# Shaping an antibody against riboflavin kinase

The target is riboflavin kinase from Devosia riboflavina, an enzyme that phosphorylates riboflavin. The site includes a helical stretch rich in lysine and arginine, neighbouring strands, and a loop leading into a helix with acidic and nonpolar residues.

Target sequence: MGIRLSGCVIHGDKRGRKLGFPTANLSIAPGVELPPDGVYSCIVWLPGQTTHHGATASVGNNPTFDDVKERRVEIYIHDFDGTLYGHELNICLLTRLRDMRRFSGLDDLTGQTERDVAQSRAMLAHHALTGLLP

Starting antibody Fv: VH: QVQLVQSGAEVKKPGASVKVSCKASGYTFTDYYMNWMRQAPGQGLEWMGWINPDSGGTTYADKFQGRVTFTLDTSISTAYMELSRLRSDDTAVYYCARYGDYEGYFDYWGQGTLVTVSS VL: DVVMTQSPLSLPVTLGQPASISCRSSQSLLHRSGKTYLHWYLQKPGQSPQLLIYLGSNRASGVPDRFSGSGSGTDFTLKISRVEAEDVGVYYCMQALQWPYTFGQGTKLEIK

Backbone model:
């Protein structure tokens, strides 16, 4: 169930860290078809781990004022404060929470991010995800 | 020591394009957004937008959307601003500036590039 | 867009005397984190702008302590306790809570 993706963390979004939601950009192999653009509730595994972490992901273009040249996968791992750079992540996108949208500023972006993370946590709390493997 | 060095002054005719470069040194180029501002002669400052040098993502102020393009060459730590379909009221000094600690302030600025648009 | 209004636009000051520049925003610049997204810059004659004060009241590196920023909500003040000749230039406030970022019109400080 859900959409499986894998990729290496190439860089984190330093702005997200300052706002309390450190995100990782994933390098997805060329030719891999991404799911529809949007914000997703998901789970993620680090290399060599069989337990998963809850996460919130965005799939699509840069969510700011203009059309983005390429689609991206950015992940905020819930309750995780370790380094992600250089790790290969396996993820499973579970529930699409909303469409991508433009923001009018920092307050708008932060407020929406808080709501997305809260919704993602609630969705994950309702699912029995025990025993899922990468 | 952080330094932003911009390309030299340009004189252009209406309808042309201009591309201004901003070479960064003294810090990790991909860690800080690059912003562009302009200042018409005798006027105040106007924010044009930013580029995230890590992802290549851009934000353009609505006023410039469709005429401005920000690009990068990360191998030489350089950002570029291209403004097309120039008009006489695009005559200004154009600045690049580094985004400080992602708190929306510009802690280091380039020296500015005068672009003059005249017939 | 958030409108930033500075007062006065021209500020002649006698050397050694205090100076005060007011900045008002058309909406609150207080973010839900408790930070105030109001910054101040000085553009000396013939130079690019330089950061003076960030997040309402923090002095940027190398800025003398005679400069101070205060205020909250929509009303902000930059103070210079004793004006020196090197302080001549145009002072700008800027908001960074909403996009596009917007600047005040500038206050030209000059010595009488």
């Amino acid at each position: 169930m859900g959409i499986r993706l894998s990729g290496c963390v190439i860089h984190g979004d330093k702005r997200g860290r300052k706002l309390g939601f450190p995100t990782a950009n994933l390098s997805i192999a060329p030719g891999v078809e991404l799911p529809p653009d949007g914000v997703y509730s998901c789970i993620v595994w680090l290399p060599g781990q069989t337990t998963h972490h809850g996460a919130t992901a965005s799939v699509g273009n840069n969510p700011t004022f203009d059309d983005v040249k390429e689609r991206r996968v950015e992940i905020y791992i819930h309750d995780f404060d370790g380094t992600l750079y250089g790790h290969e992540l396996n993820i499973c996108l579970l529930t699409r929470l909303r469409d991508m949208r433009r923001f009018s500023g920092l307050d708008d972006l932060t407020g929406q991010t808080e709501r997305d993370v809260a919704q993602s946590r609630a969705m994950l709390a309702h699912h029995a995800l025990t025993g899922l493997l990468p | 020591q952080v330094q932003l060095v911009q390309s030299g002054a340009e004189v252009k005719k209406p309808g042309a394009s201009v591309k201004v470069s901003c070479k960064a040194s003294g810090y990790t180029f991909t860690d800080y957004y690059m912003n562009w501002m302009r200042q018409a002669p005798g006027q105040g400052l106007e924010w044009m937008g930013w580029i995230n040098p890590d992802s290549g993502g851009t934000t353009y102020a609505d006023k410039f959307q469709g005429r401005v393009t920000f690009t990068l060459d990360t191998s030489i730590s350089t950002a570029y601003m291209e403004l097309s379909r120039l008009r006489s009221d695009d005559t200004a000094v154009y600045y690049c500036a580094r985004y400080g600690d992602y708190e929306g302030y510009f802690d280091y600025w380039g020296q500015g590039t005068l672009v003059t648009v005249s017939s | 867009d958030v409108v930033m209004t500075q007062s006065p636009l021209s500020l002649p000051v006698t050397l050694g005397q205090p100076a005060s520049i007011s900045c008002r925003s058309s909406q609150s610049l207080l973010h839900r984190s408790g930070k105030t997204y109001l910054h101040w810059y000085l553009q000396k004659p013939g130079q690019s702008p330089q950061l003076l004060i960030y997040l309402g009241s923090n002095r940027a590196s190398g800025v003398p302590d005679r400069f101070s920023g205060s205020g909250s909500g929509t009303d902000f003040t930059l103070k210079i306790s004793r004006v020196e000749a090197e302080d001549v230039g145009v002072y700008y406030c800027m908001q960074a809570l909403q996009w596009p970022y917007t600047f005040g019109q500038g206050t030209k400080l000059e010595i009488k």

All structures here are computed, so every binding effect is a prediction, not a measurement. Numbering runs sequentially along each chain, without an antibody scheme. Antibody residues are labelled heavy or light.

## Heavy T59G + light Y37L

This mutant's predicted interaction loses strength against the starting design, which remains the current lead. The swaps remove a small polar side chain from CDR-H2 and an aromatic ring from CDR-L1. Neither antibody can be placed reliably on the target, so contacts cannot explain the loss.

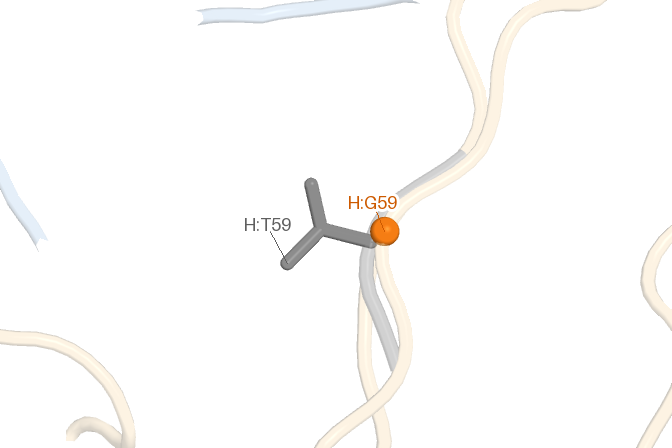
Heavy T59G, old side chain gray and new orange, with no target residue (blue in other close-ups) near enough to draw. These views use one predicted model apiece and draw its polar contacts as dashes; the discussion ignores those that don't recur across predictions.

## Heavy Y99E + heavy Y102W

As I read the prediction, this CDR-H3 pair is a gain for binding, and it becomes the current lead. The antibody now has a defined pose, with heavy W102 against target K14 and R15, whose long side chains offer a surface for an aromatic ring. Heavy E99 finds no steady partner, though its charge may suit this basic region. Neither swap can take sole credit.

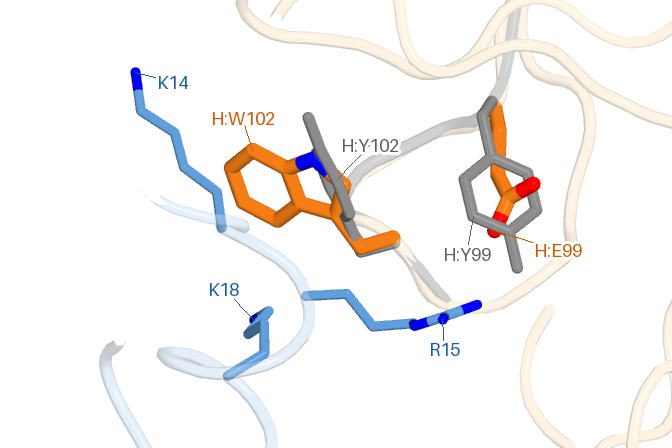
Heavy Y102W and Y99E with target K14, R15 and K18.

## Heavy W102Y + light S33W

The computed binding call is a gain, and both swaps carry forward. The restored heavy Y102 still meets target K14 and R15. In CDR-L1, where serine has no steady contact, light W33 lies against target L19, F21, T110 and E114 and hydrogen-bonds to E114. The pose shifts, and light R32 engages target D107. This broader light-chain footprint plausibly explains the gain.

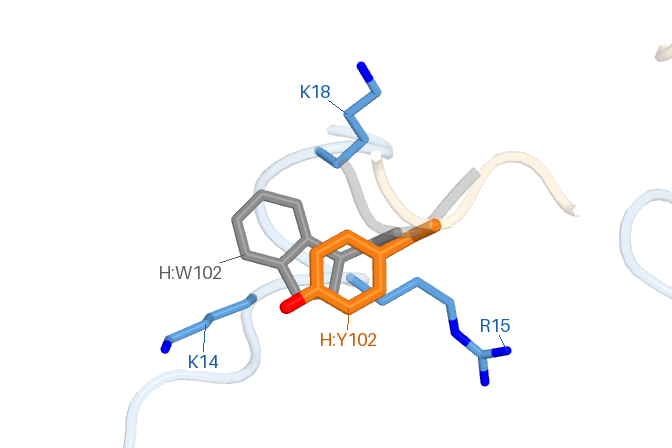
Heavy W102Y with target K14, R15 and K18.

## Heavy G104D + light W33Y + light L97Y

As for this mutant, it is predicted to bind far more loosely than the current lead and is dropped. Heavy D104 in CDR-H3 gains a salt bridge to target K18, as does heavy E99, but heavy D101 loses its own. Light Y33 gives up target L19 and F21, while light Y97 in CDR-L3 keeps the leucine's contacts. The pose moves and light R32 loses contacts with target D107, so the cost may lie in the overall rearrangement.

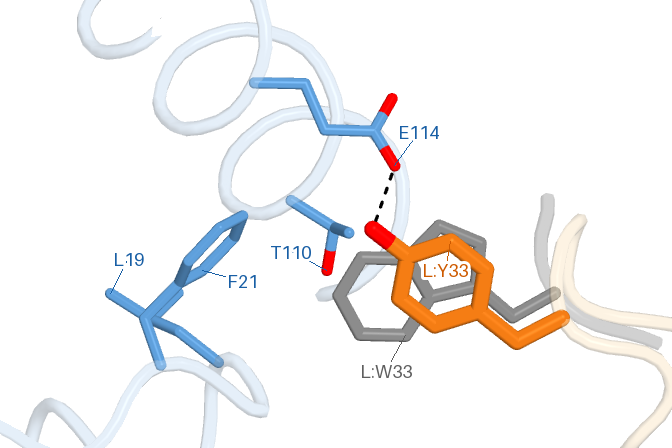
Light W33Y with target L19, F21, T110 and E114.

## Light W33K + light L97H + light W99L

These swaps yield a far looser modelled binder than the current lead, and none is kept. Light K33 pairs with target E114 but abandons L19 and F21. Light H97 preserves the existing contacts. In CDR-L3, light L99 keeps the backbone hydrogen bond to target S104 but trades F103 and G105 for F65 as the pose shifts. Removing both broad tryptophan rings probably costs packing.

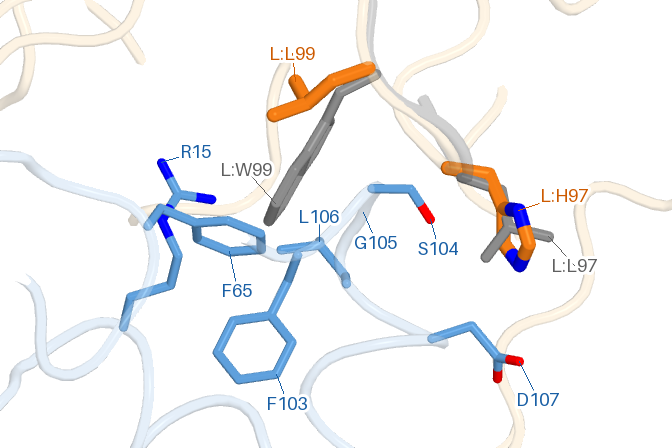
Light W99L and L97H with target R15, F65 and F103 through D107.

## Heavy N52Y + heavy G104D + light W33Y

The predicted interaction keeps about the strength of the current lead, which stays. Both heavy positions acquire partners: Y52 in CDR-H2 hydrogen-bonds to the target K14 backbone, and D104 bridges to target R15 and K18. However, heavy D31 loses target K14, heavy Y102 loses target R15, and light Y33 covers less than tryptophan. Gains and losses seem to cancel.

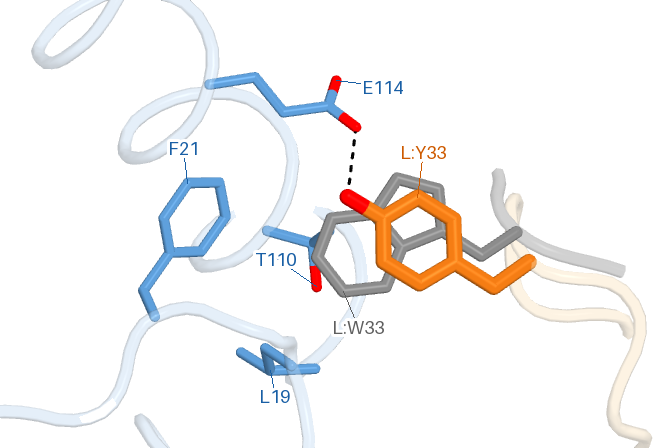
Light W33Y with target L19, F21, T110 and E114.

## Light W33Y + light K35E

With these swaps, the modelled antibody appears to bind about as tightly, and the current lead stands. Light Y33 retains target T110 and E114 but not L19 and F21. Light E35 removes a positive charge near target K18 without finding a partner, and heavy E99 gains a salt bridge to target R15. Better electrostatics may offset reduced packing.

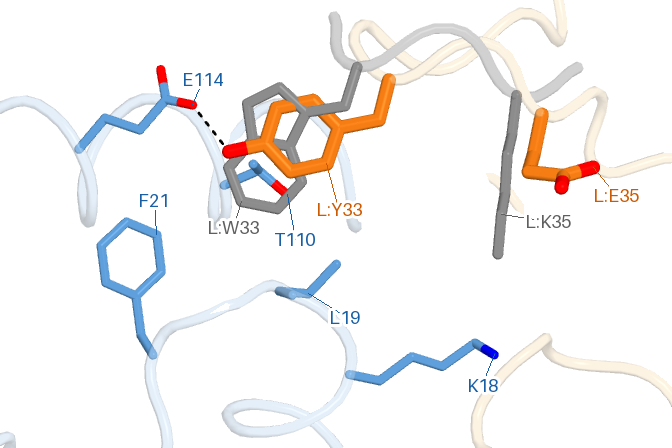
Light W33Y and K35E with target K18, L19, F21, T110 and E114.

## Heavy P53A + heavy S55E + light W33Y

The predicted interaction gains strength, making this mutant the current lead. In CDR-H2, heavy position 53 has no steady contact either way, while heavy E55 newly grazes target N25, F65 and R72. Light Y33 again keeps the hydrogen bond to target E114 while releasing L19 and F21. These contacts do not readily explain the improvement.

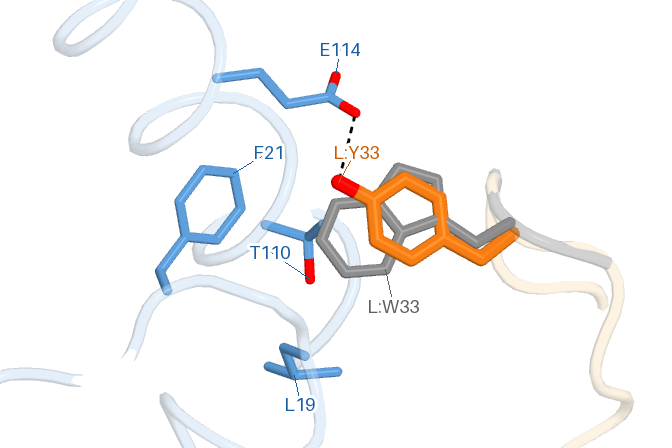
Light W33Y with target L19, F21, T110 and E114.

## Heavy A53P + light G34D + light Q98Y

I read this prediction as a loss for binding, so the swaps are discarded. Neither heavy P53 nor light D34 engages the target. In CDR-L3, light Y98 exchanges a hydrogen bond to target S104 for glancing contact with S104 and G105, while light W99 reaches target L109. The lost bond could matter, as could replacing a flexible CDR-L1 glycine with an acid.

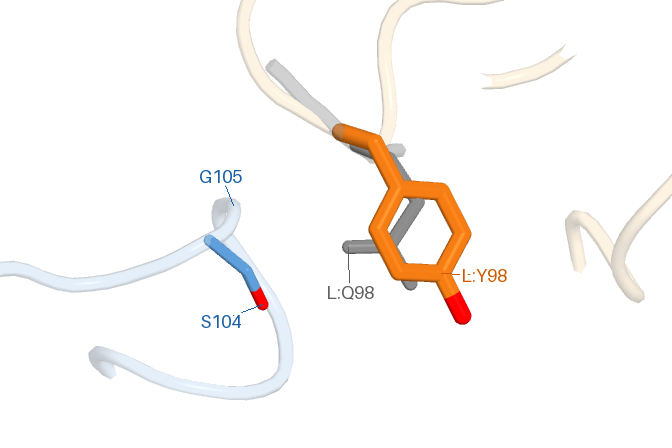
Light Q98Y with target S104 and G105.

## Heavy A53P + heavy G56S

The computed binding call is essentially no change, and the current lead stays. Heavy S56 loses the glycine's faint contact with target F65, and heavy position 53 remains unengaged. Proline seems tolerable here, suggesting that heavy A53 is not essential.

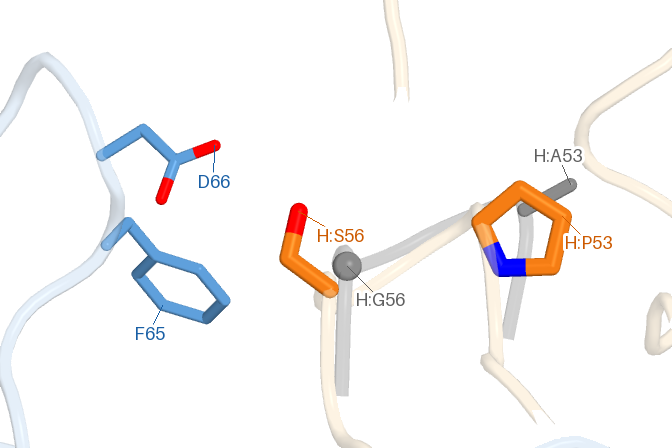
Heavy G56S and A53P with target F65 and D66.

## Heavy Q65E

As for this framework swap, predicted binding is much like the current lead's, and it is not adopted. Heavy E65 forms a salt bridge to target R102 that glutamine lacks, while light R32 loses packing against target D107. A new ion pair need not help, perhaps because charged groups must shed water to meet.

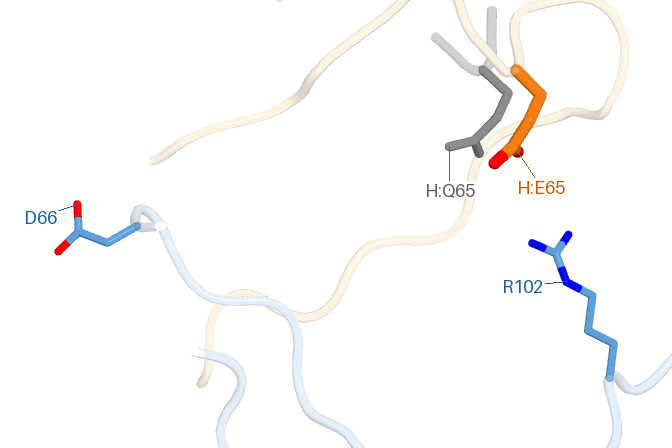
Heavy Q65E with target D66 and R102.

## Heavy G104Q + light Q98Y

This pair yields a tighter predicted binder, which becomes the current lead. Heavy Q104 rests against target R15, where glycine offers nothing, and heavy W50 joins it. Light Y98 again gives up the hydrogen bond to target S104, while light W99 extends onto target L106 and L109. Added packing in both regions may outweigh that loss and the broken salt bridge between heavy E103 and target K18.

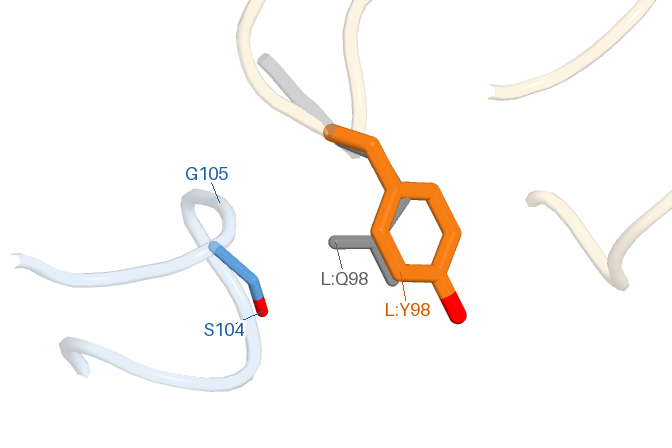
Light Q98Y with target S104 and G105.

## Light L97H

With this swap, the modelled antibody appears to bind less tightly, so leucine stays. Light H97 still touches target D107 but loses the backbone hydrogen bond to L106. Heavy W50 and Q104 also leave target R15. Histidine keeps that bond in the earlier triple mutant, so its effect probably depends on the surrounding residues.

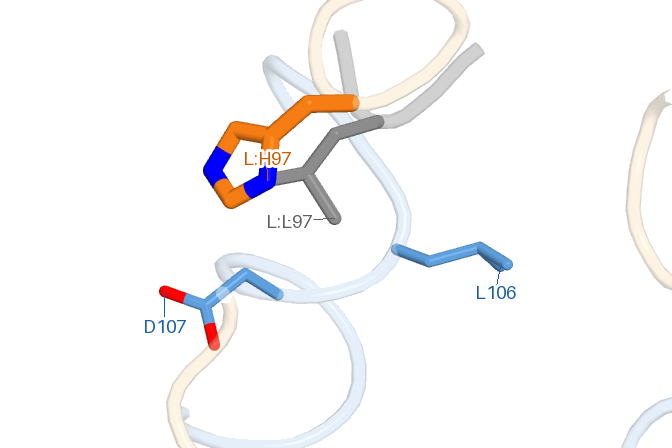
Light L97H with target L106 and D107.

## Heavy A53P + heavy T59Y + heavy Q104G

The predicted interaction loses a little strength against the current lead, which is retained. Heavy Y59 makes a new contact with target R102. Meanwhile, target R15 loses its packing with heavy Q104 and W50 and its salt bridge with heavy E99. The thinner cover around that arginine may account for the slight decline.

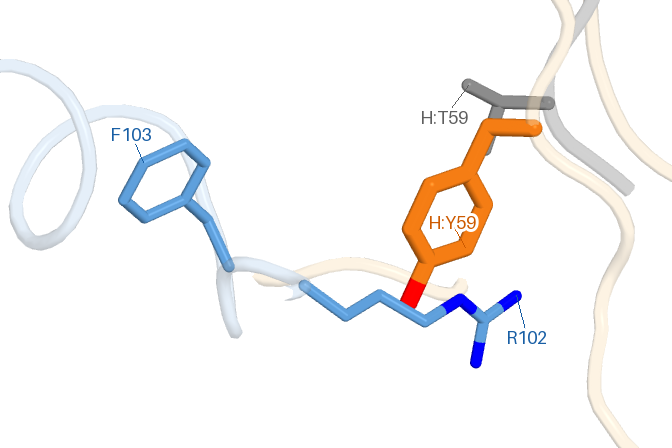
Heavy T59Y with target R102 and F103.

## Heavy E55S + light W99Y

As I read the prediction, this is a large loss for binding, and neither swap is kept. In the current lead, heavy E55 hydrogen-bonds to target N25 and, through its backbone, R72, despite lying near acidic D13 and E74. Serine instead makes a backbone bond to target N62. Light Y99 holds target F103 through G105 but misses L106 and L109, and heavy W50 and E99 release target R15. Either swap could drive the loss.

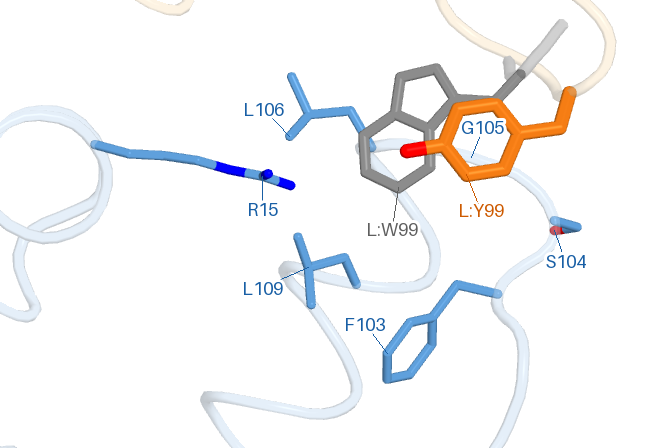
Light W99Y with target R15, F103 through L106, and L109.

## The resulting design and what the target favors

The overall best is the heavy G104Q + light Q98Y mutant, predicted to bind far better than the start and with a confidently modelled interface. In full, it carries heavy P53A + S55E + Y99E + G104Q and light S33Y + Q98Y.

Final sequence: VH: QVQLVQSGAEVKKPGASVKVSCKASGYTFTDYYMNWMRQAPGQGLEWMGWINADEGGTTYADKFQGRVTFTLDTSISTAYMELSRLRSDDTAVYYCAREGDYEQYFDYWGQGTLVTVSS VL: DVVMTQSPLSLPVTLGQPASISCRSSQSLLHRYGKTYLHWYLQKPGQSPQLLIYLGSNRASGVPDRFSGSGSGTDFTLKISRVEAEDVGVYYCMQALYWPYTFGQGTKLEIK

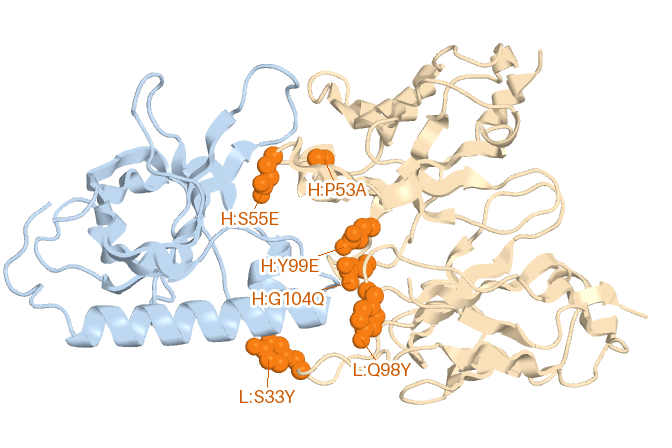
The final complex, target pale blue and antibody pale orange, with side chains changed from the start as orange spheres.

At target K14, R15 and K18, the predictions favor acids backed by packing: heavy D31, E99 and D101 supply salt bridges, while heavy Y33, W50, Y102 and Q104 surround target R15.

Along target F103 through E114, they favor tryptophan at light 99 and leucine at light 97, both bonded backbone to backbone with the target. Light R32 pairs with target D107 and E114, and light 33 suits an aromatic hydrogen-bond donor, tyrosine or tryptophan.

The predictions argue against histidine at light 97 and against shrinking light W99, although the latter evidence comes only from combined swaps. They also give little reason to add salt bridges for their own sake, since mutants carrying heavy D104 or E65 bring no expected gain.